# Mutations in a minibinder against a Photobacterium DnaJ domain protein

A leucine in a glycine-rich loop marked one end of the binding site on the target, a DnaJ domain protein from Photobacterium. The site continued across neighbouring helices bearing both nonpolar and charged side chains. All structures and outcomes described here were computed, and none was measured.

Target sequence: MTTFHDLLGTTEHTTPSEIKKRYKLLSHRLHPDKLGSGALMQLVTLAYNEILQGNGNKICESVVSEKLVLTKKYAQKLKHELESQRTKNIDLEQQILDLRKSLNKEKNENKNLTEHLKMKQPKR

Starting minibinder, 65 residues: PSSEFKELLIKGLREAKENVEKHGPINAETAVEIMKNVAKSMSEEEFKEIQEELKKLIEAIEKFS

Folding the sequences together gives this model.
Amino acid sequence: MTTFHDLLGTTEHTTPSEIKKRYKLLSHRLHPDKLGSGALMQLVTLAYNEILQGNGNKICESVVSEKLVLTKKYAQKLKHELESQRTKNIDLEQQILDLRKSLNKEKNENKNLTEHLKMKQPKR
Amino acid sequence: PSSEFKELLIKGLREAKENVEKHGPINAETAVEIMKNVAKSMSEEEFKEIQEELKKLIEAIEKFS
């Protein structure tokens, strides 16, 4: 079972100054702008923050599982909202098409009625 | 079933491999270093999935040697 110290390559005997140096080295190299890995940078950052809180010997898998579950829930919520908006847009497009069809039908009926009224003799 | 921790490790190895393939092995050795530290704390069963992705990353790095 991997602890946060294991992830950084430190121990409970590593000084805070050396832990900070280790974190800075890893995060610089892992930064996506340096062609590293965003996923690994997230883990390194989590490990450093947990070590600062005194949790360096806690098991990564339990803490990561909690944070990933929350992130996945949020991502699924956003996906559901996006799909709902896409469905609403499709429905609105259909409503616009239906209204245009109805408007054209009424235009044709008015045109025909206007032409019929022009043919009738005025009443006096 | 694979843990979310292992899935994130695997994702990180795949991201590093992709960057090596596109841009060369700039800073790819850092991902290998992290996995060596993690391997010390894992059983053989836990590490097996990660081992395959780590091998793929190392092979990609070696193509630039």
């Amino acid at each position: 079972m991997t602890t946060f110290h294991d992830l950084l390559g430190t121990t409970e005997h590593t000084t805070p100054s050396e832990i900070k140096k280790r974190y800075k080295l890893l995060s610089h190299r892992l930064h996506p702008d340096k062609l590293g890995s965003g996923a690994l940078m997230q883990l390194v950052t989590l490990a450093y923050n947990e070590i600062l809180q005194g949790n360096g010997n806690k098991i990564c898998e339990s803490v990561v599982s909690e944070k990933l579950v929350l992130t996945k829930k949020y991502a699924q919520k956003l996906k559901h909202e996006l799909e709902s908006q896409r469905t609403k847009n499709i429905d609105l497009e259909q409503q616009i098409l239906d209204l245009r069809k109805s408007l054209n039908k009424e235009k044709n009926e008015n045109k025909n009625l206007t032409e019929h009224l022009k043919m009738k003799q005025p009443k006096r | 079933p694979s843990s979310e921790f292992k899935e994130l490790l695997i994702k990180g190895l795949r991201e590093a491999k992709e960057n090596v393939e596109k841009h060369g092995p700039i800073n790819a050795e850092t991902a290998v270093e992290i996995m060596k530290n993690v391997a010390k704390s894992m059983s053989e069963e836990e590490f097996k999935e990660i081992q395959e992705e780590l091998k793929k990353l190392i092979e990609a790095i070696e193509k630039f040697s």

Binder helix 1 ran from target E61 and S65, past L43 and A39, to the loop leucine, L35. Helix 2 met target R22, R29, L30 and the N-terminus, while helix 3 lay mostly outside the interface. Each design was made from, and compared with, the best one so far, called the reference. Mutated positions always belong to the binder.

## Design 1

The mutations were E to Q at position 4, L to D at position 9 and N to S at position 27. In helix 1, E4 had hydrogen-bonded to target S65 and touched L68, and L9 had rested on target L43. Loop residue N27 had contacted target R29 and the K34 backbone.

The result was predicted to be a far worse binder and was discarded. No reliable binding arrangement emerged. Placing a carboxylate against a leucine was a plausible cause, although it was not tested alone.

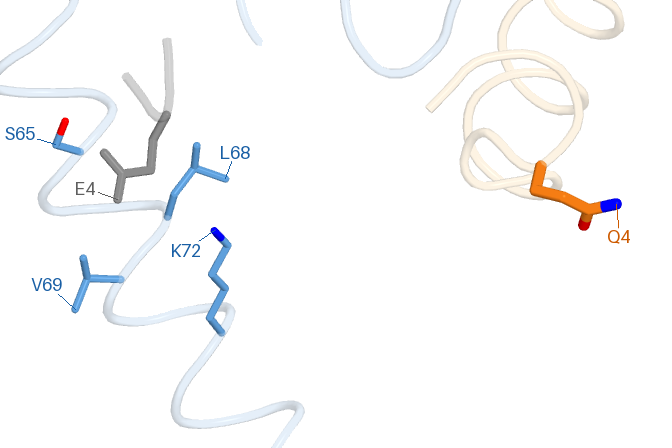
E to Q at position 4, overlaid on the reference pose, with the old side chain gray, the new one orange and target S65, L68, V69 and K72 blue. These views use one predicted model apiece and draw its polar contacts as dashes; only those that persist from model to model count as bonds in the text.

## Design 2

N to Y at position 27 replaced the loop asparagine that lay against target R29 and hydrogen-bonded to the K34 backbone.

In this binder, the mutation did not appreciably alter predicted binding, and the reference stood. Y27 leaned on target R29 and K34, so added packing may have offset the lost hydrogen bond.

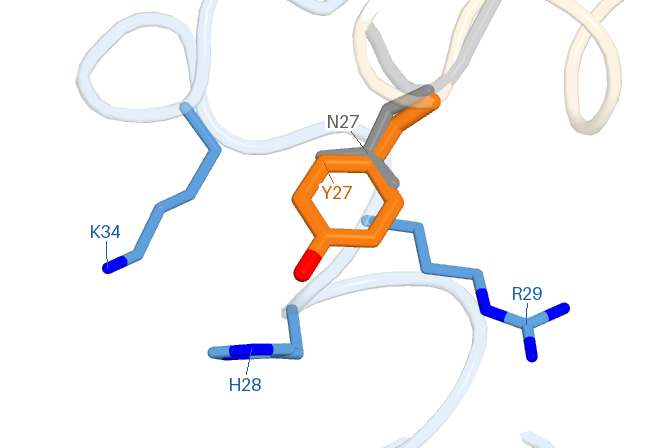
N to Y at position 27, with target H28, R29 and K34.

## Design 3

F to L at position 5 and L to Q at position 8, both in helix 1, accompanied N to Y at position 27. F5 had contacted target T2, L43, C60, E61 and V64; L8, target A39 and L43; and N27, target R29 and K34.

So mutated, the binder was expected to bind more strongly, and it became the reference. Q8 kept the leucine's contacts, reached target L68, and hydrogen-bonded to target Q42 and the A39 backbone. L5 retained target T2, L43 and C60. Binder I34 and M35 gained contact with target L40, while E4 lost its bond to target S65. Since Y27 alone had been neutral, the gain probably arose in helix 1, through the new hydrogen bonds, a better fit of the smaller L5, or both.

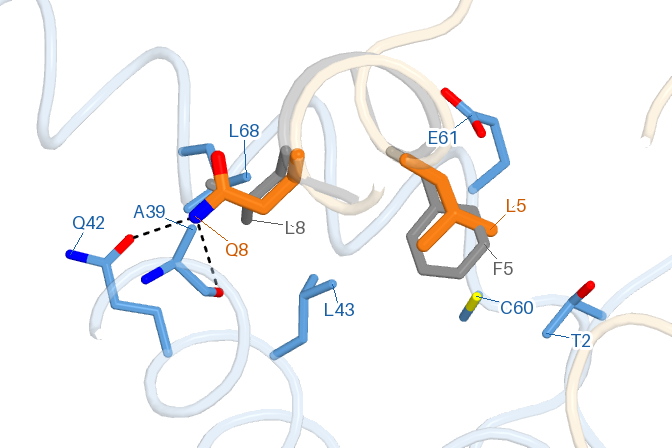
F to L at position 5 and L to Q at position 8, with target T2, A39, Q42, L43, C60, E61 and L68.

## Design 4

E to L at position 4 was paired with Q to Y at position 8. E4 had touched target S65 and made a backbone hydrogen bond with E61, and Q8 had bonded to target A39 and Q42.

This was probably a far worse binder, according to the prediction, and was dropped. The complex could not be modelled with confidence. Tyrosine may have been too bulky for the glutamine's place, though the change at position 4 could also have contributed.

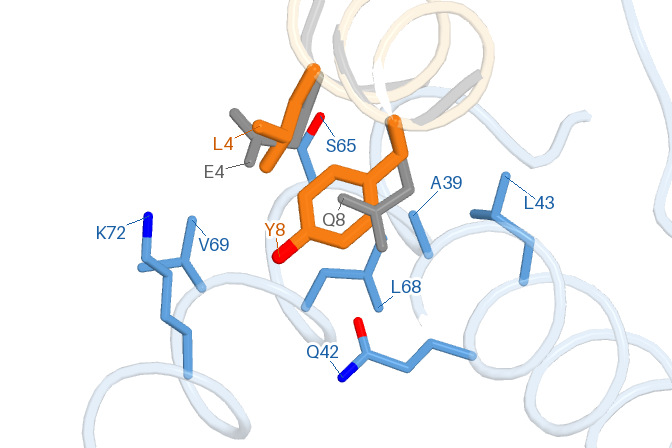
Q to Y at position 8 and E to L at position 4, with target A39, Q42, L43, S65 and L68.

## Design 5

This design combined S to K at position 3, Q to F at position 8 and I to L at position 34. S3, just before helix 1, had hydrogen-bonded to target E61, and Q8 to target A39 and Q42. I34 in helix 2 had touched target L30 and L40.

Together the mutations sharply reduced predicted binding and were not kept. The binder's placement was uncertain. As in design 4, an aromatic ring had replaced the amide at position 8, suggesting a shared cause without proving one.

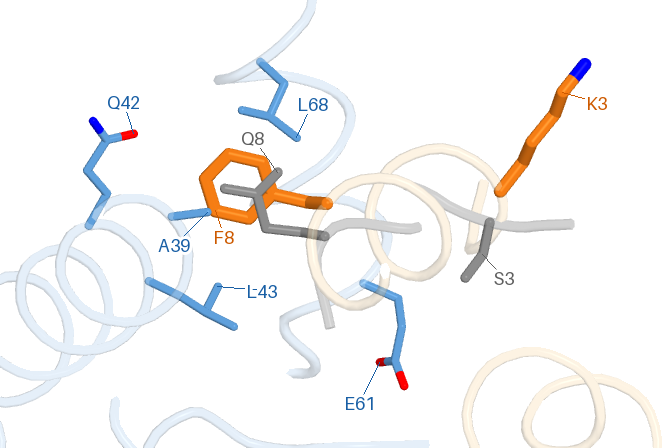
Q to F at position 8 and S to K at position 3, with target A39, Q42, L43, E61 and L68.

## Design 6

E to Q at position 4 came with A to P at position 31. E4 had contacted target E61 and S65, whereas A31 in helix 2 had only grazed target L40.

With these changes the binder was expected to bind less strongly, and the reference remained. Q4 still touched target S65, and P31 packed against target L40, but positions 3 and 4 lost their bonds to target E61. Binder Y27 traded target R29 for L35, and N37 and S41 gained contacts with target G9 and D6, respectively. Proline, which lacks a backbone amide hydrogen, may have distorted helix 2, but its effect was not isolated.

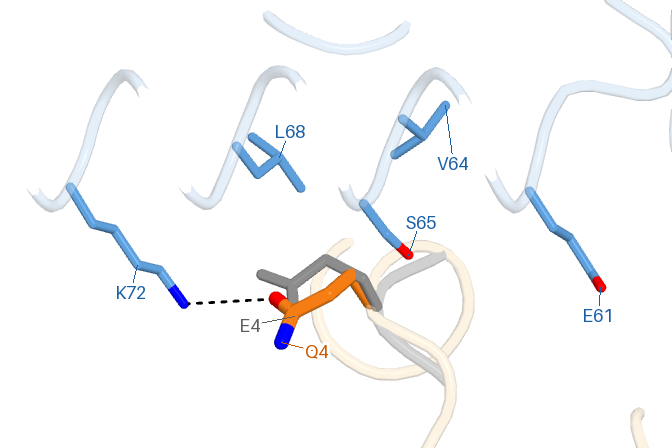
E to Q at position 4, with target E61, V64, S65, L68 and K72.

## Design 7

Q to K at position 51 changed a helix 3 residue that had no persistent contact with the target.

The prediction indicated a better binder, which became the reference. K51 also stayed off the target, so the contacts did not explain the gain.

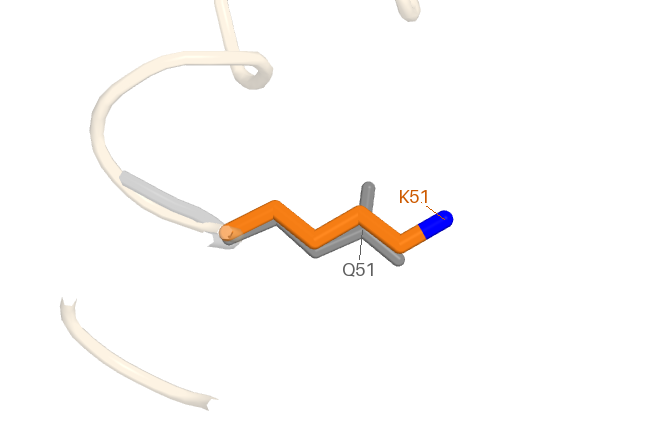
Q to K at position 51, with no target residue near enough to be drawn.

## Design 8

H to Y at position 23 altered a residue late in helix 1 that rested on target L35.

In this binder, the mutation reduced predicted binding and was not retained. Y23 still lay against target L35. The larger ring may have fitted less well, but the contacts showed no clear reason.

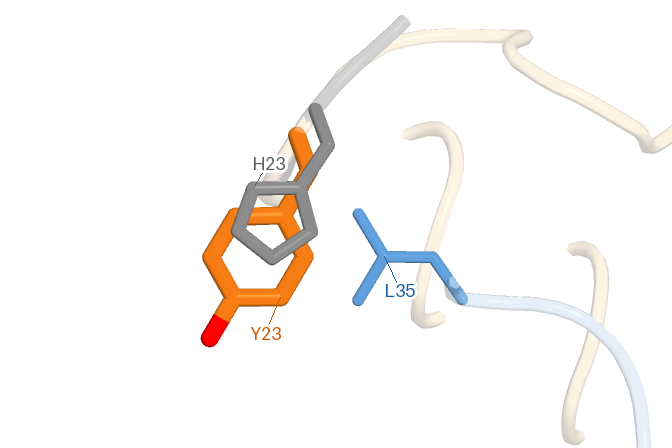
H to Y at position 23, with target L35.

## Design 9

H to Y at position 23 was joined by V to I at position 32 and F to Y at position 64. H23 had touched target L35, while V32 in helix 2 and F64 in helix 3 had no lasting target contacts.

Thus modified, the binder was expected to bind far less strongly and was set aside. Contacts at these positions were unchanged. The loss exceeded that for Y23 alone, perhaps because the added mutations disturbed the binder's own packing.

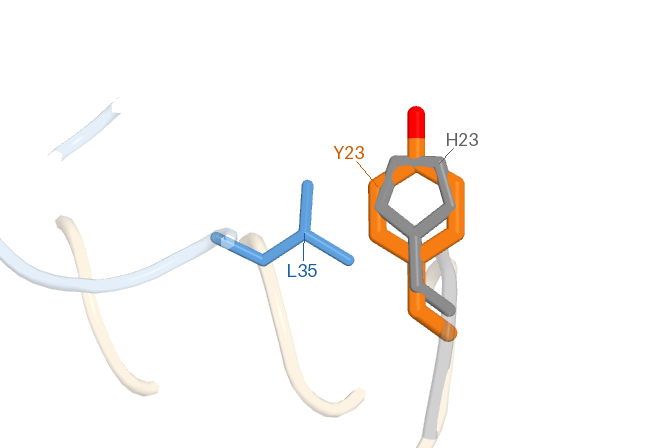
H to Y at position 23, beside target L35.

## Design 10

The mutations were G to M at position 12 and N to Y at position 37. G12 in helix 1 had formed a backbone hydrogen bond with target S37, and N37 in helix 2 had brushed target D6 and G9.

The design was computed to be a far worse binder and was rejected. It had no dependable bound position. Glycine lets a helix approach its partner closely, so methionine may have held the chains apart, although Y37 could have shared responsibility.

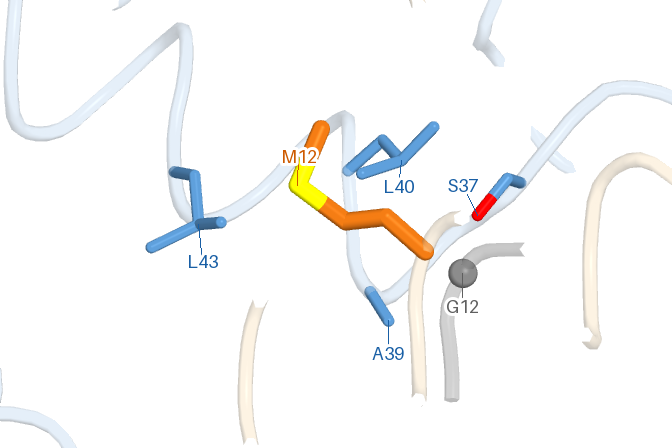
G to M at position 12, overlaid on the reference pose, with target S37, A39, L40 and L43.

## Design 11

K to E at position 11 reversed the charge of a helix 1 residue lying against target A39.

The mutation left predicted binding about the same and was not adopted. E11 still touched target A39, suggesting that this contact used the nonpolar stem common to both side chains.

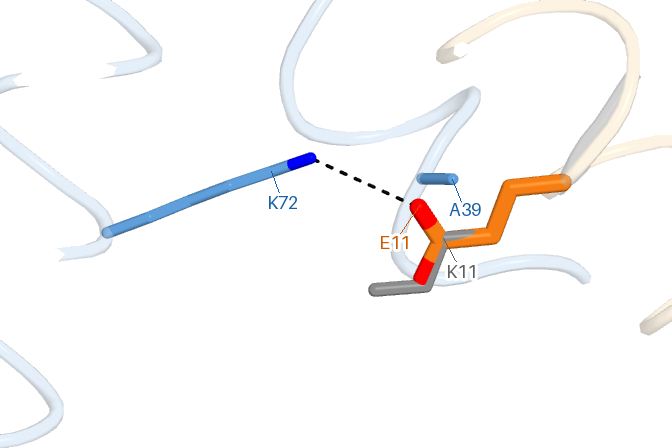
K to E at position 11, with target A39 and K72.

## Design 12

A to M at position 16 was combined with I to K at position 26. A16 in helix 1 had made no consistent target contact, and loop residue I26 had packed against target L35.

With both mutations, the binder was predicted to bind more strongly and became the reference. M16 reached target G36, while K26 only skimmed target K34 and L35. Flexible methionine may have covered backbone left exposed at the glycine, but neither mutation was tested alone.

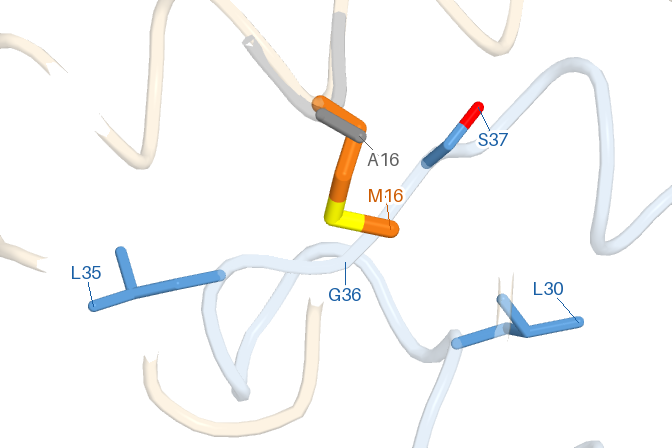
A to M at position 16, with target L30, L35, G36 and S37.

## Design 13

E to Q at position 15 accompanied N to D at position 37. E15 in helix 1 had hydrogen-bonded to target S37 and the backbone of G38 and A39. N37 had lightly touched target D6, G9 and R22.

This was predicted to be a far worse binder and was discarded. Q15 no longer engaged the target, D37 grazed target D6, and binder S3 and E4 lost their bonds to target E61. A carboxylate suits the free backbone amides at the start of a helix, so glutamine probably capped the target helix less well. Repulsion between binder D37 and target D6 was also possible.

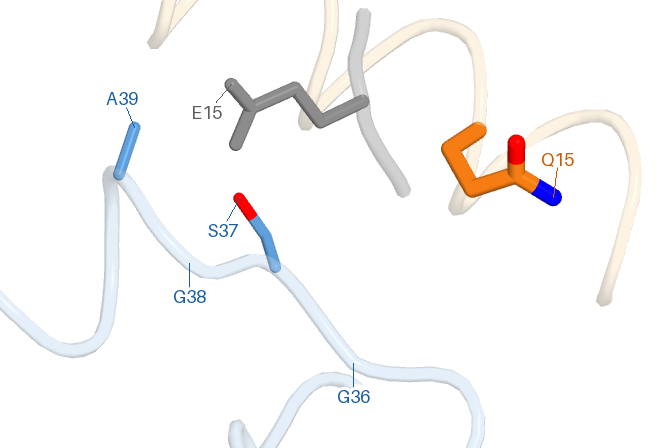
E to Q at position 15, with target G36, S37, G38 and A39.

## Design 14

This design carried Q to S at position 8 and M to R at position 42. Q8 had contacted target A39, Q42, L43 and L68, whereas loop residue M42 had scarcely reached target T2.

In this binder, the pair greatly reduced predicted binding and was not kept. S8 touched only target L43. R42 gained a hydrogen bond to target T2 and a salt bridge with E61, but binder S3 and E4 lost their bonds to that glutamate. Serine was probably too short to replace glutamine, and arginine may have competed for target E61.

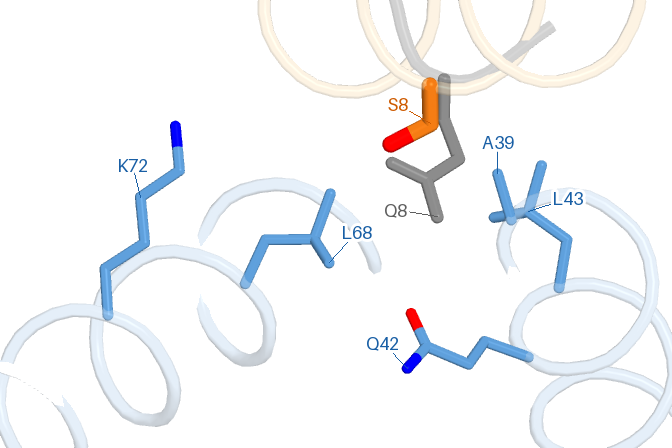
Q to S at position 8, with target A39, Q42, L43, L68 and K72.

## Design 15

The mutations were N to V at position 19, T to S at position 30 and S to A at position 41. N19 in helix 1 had hydrogen-bonded to the backbone of target L35 and G36. In helix 2, T30 had touched target R29 and L30, and S41 had bonded to target M1 and T2.

So changed, the binder was expected to bind far less strongly, and the reference stood. The new residues kept their packing partners, but the bonds to target L35, G36 and T2 disappeared, and binder I34 left target L30. Unpaired polar groups on the target may explain the loss.

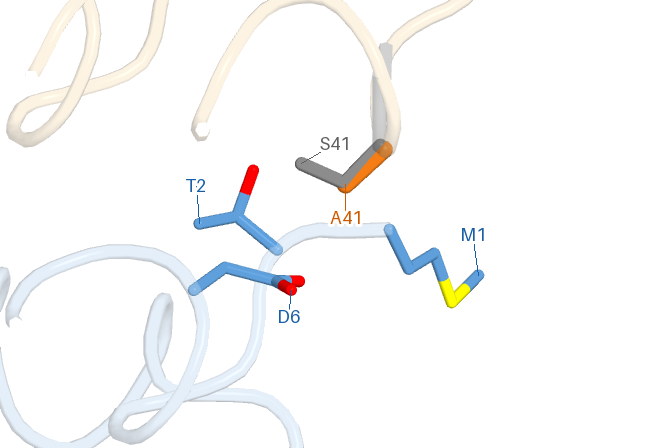
S to A at position 41, with target M1, T2 and D6.

## Design 16

Q to L at position 8 was combined with N to Y at position 19 and F to Y at position 64. Q8 had bonded to target A39 and Q42, and N19 to target L35 and G36. F64 had no regular target partner.

The modelled result was a far worse binder, which was dropped. L8 offered only packing against target A39 and L43. Y19 bonded to the target K34 backbone instead, and M16 lost target G36. Removing both amides was a likely cause, though their shares could not be separated.

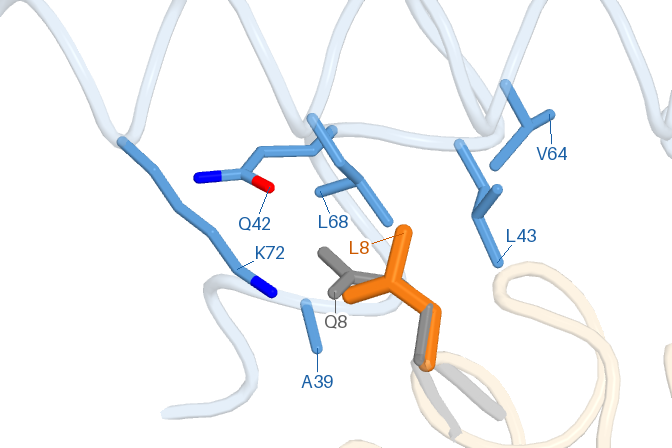
Q to L at position 8, with target A39, Q42, L43, V64, L68 and K72.

## Design 17

S to K at position 41 replaced the serine that hydrogen-bonded to target T2 and paired its backbone with that of target M1.

The mutation made little difference to predicted binding and was not carried forward. K41 kept the backbone pairing, touched target M1 and formed a salt bridge with target D6. These contacts may have compensated for losing the bond to target T2 and that between binder G12 and target S37.

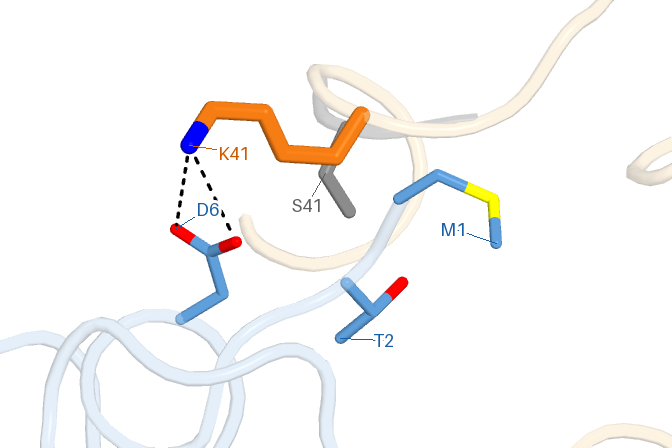
S to K at position 41, with target M1, T2 and D6.

## Design 18

L to A at position 5 came with E to D at position 33. L5 had sat among target T2, L7, L43 and C60, and E33 in helix 2 had formed a salt bridge with target R22.

With both side chains shortened, the binder was predicted to bind far less strongly and was rejected. A5 touched target E61 and V64 instead, D33 lost the salt bridge, and nearby bonds to target E61 were lost as binder E4 bonded to target S65. A vacated nonpolar patch and insufficient reach at position 33 could each have contributed.

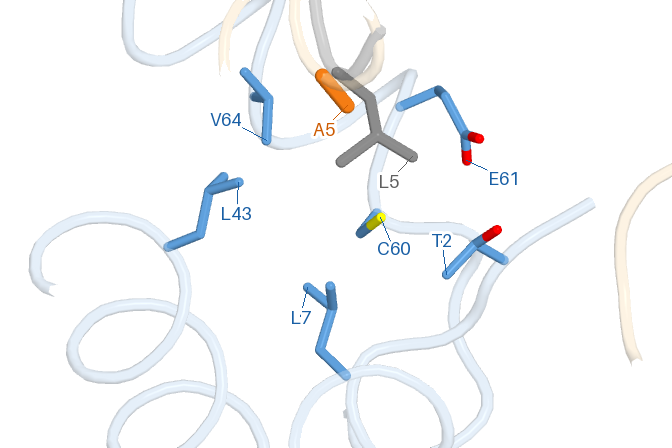
L to A at position 5, with target T2, L7, L43, C60, E61 and V64.

## Final design and target preferences

Design 12 was the best overall, with far better predicted binding than the start. Its mutations had introduced L5, Q8, M16, K26, Y27 and K51.

Final sequence: PSSELKEQLIKGLREMKENVEKHGPKYAETAVEIMKNVAKSMSEEEFKEIKEELKKLIEAIEKFS

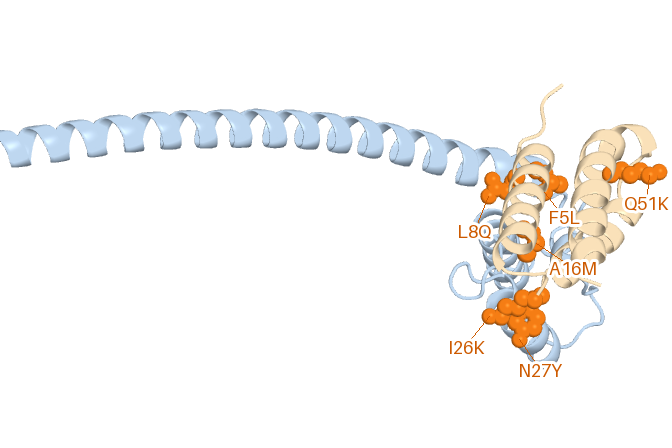
The final complex, with the target pale blue, the binder pale orange and side chains differing from the start as orange spheres.

The predictions favored a binder whose helix 1 combined packing with hydrogen bonds to the target backbone, although most evidence came from grouped mutations. Leucines at positions 5 and 9 covered target L43. Glutamine at position 8 reached target A39 and Q42, glutamate at 15 capped the helix beginning at target G38, and asparagine at 19 bonded to the target L35 loop. Beside that loop, the preferred binder had glycine at 12, methionine at 16 and histidine at 23. On helix 2, it used glutamate at 33 for target R22 and nonpolar residues at 34 and 35 for target L30 and L40.

Positions 11, 27 and 41 each tolerated a quite different side chain, and lysine at 51 was favored for no evident reason. The predictions disfavored tyrosine at 23, along with designs that replaced Q8, E15 or N19, shortened L5 and E33, or put charge at 9, bulk at 12 or proline in helix 2.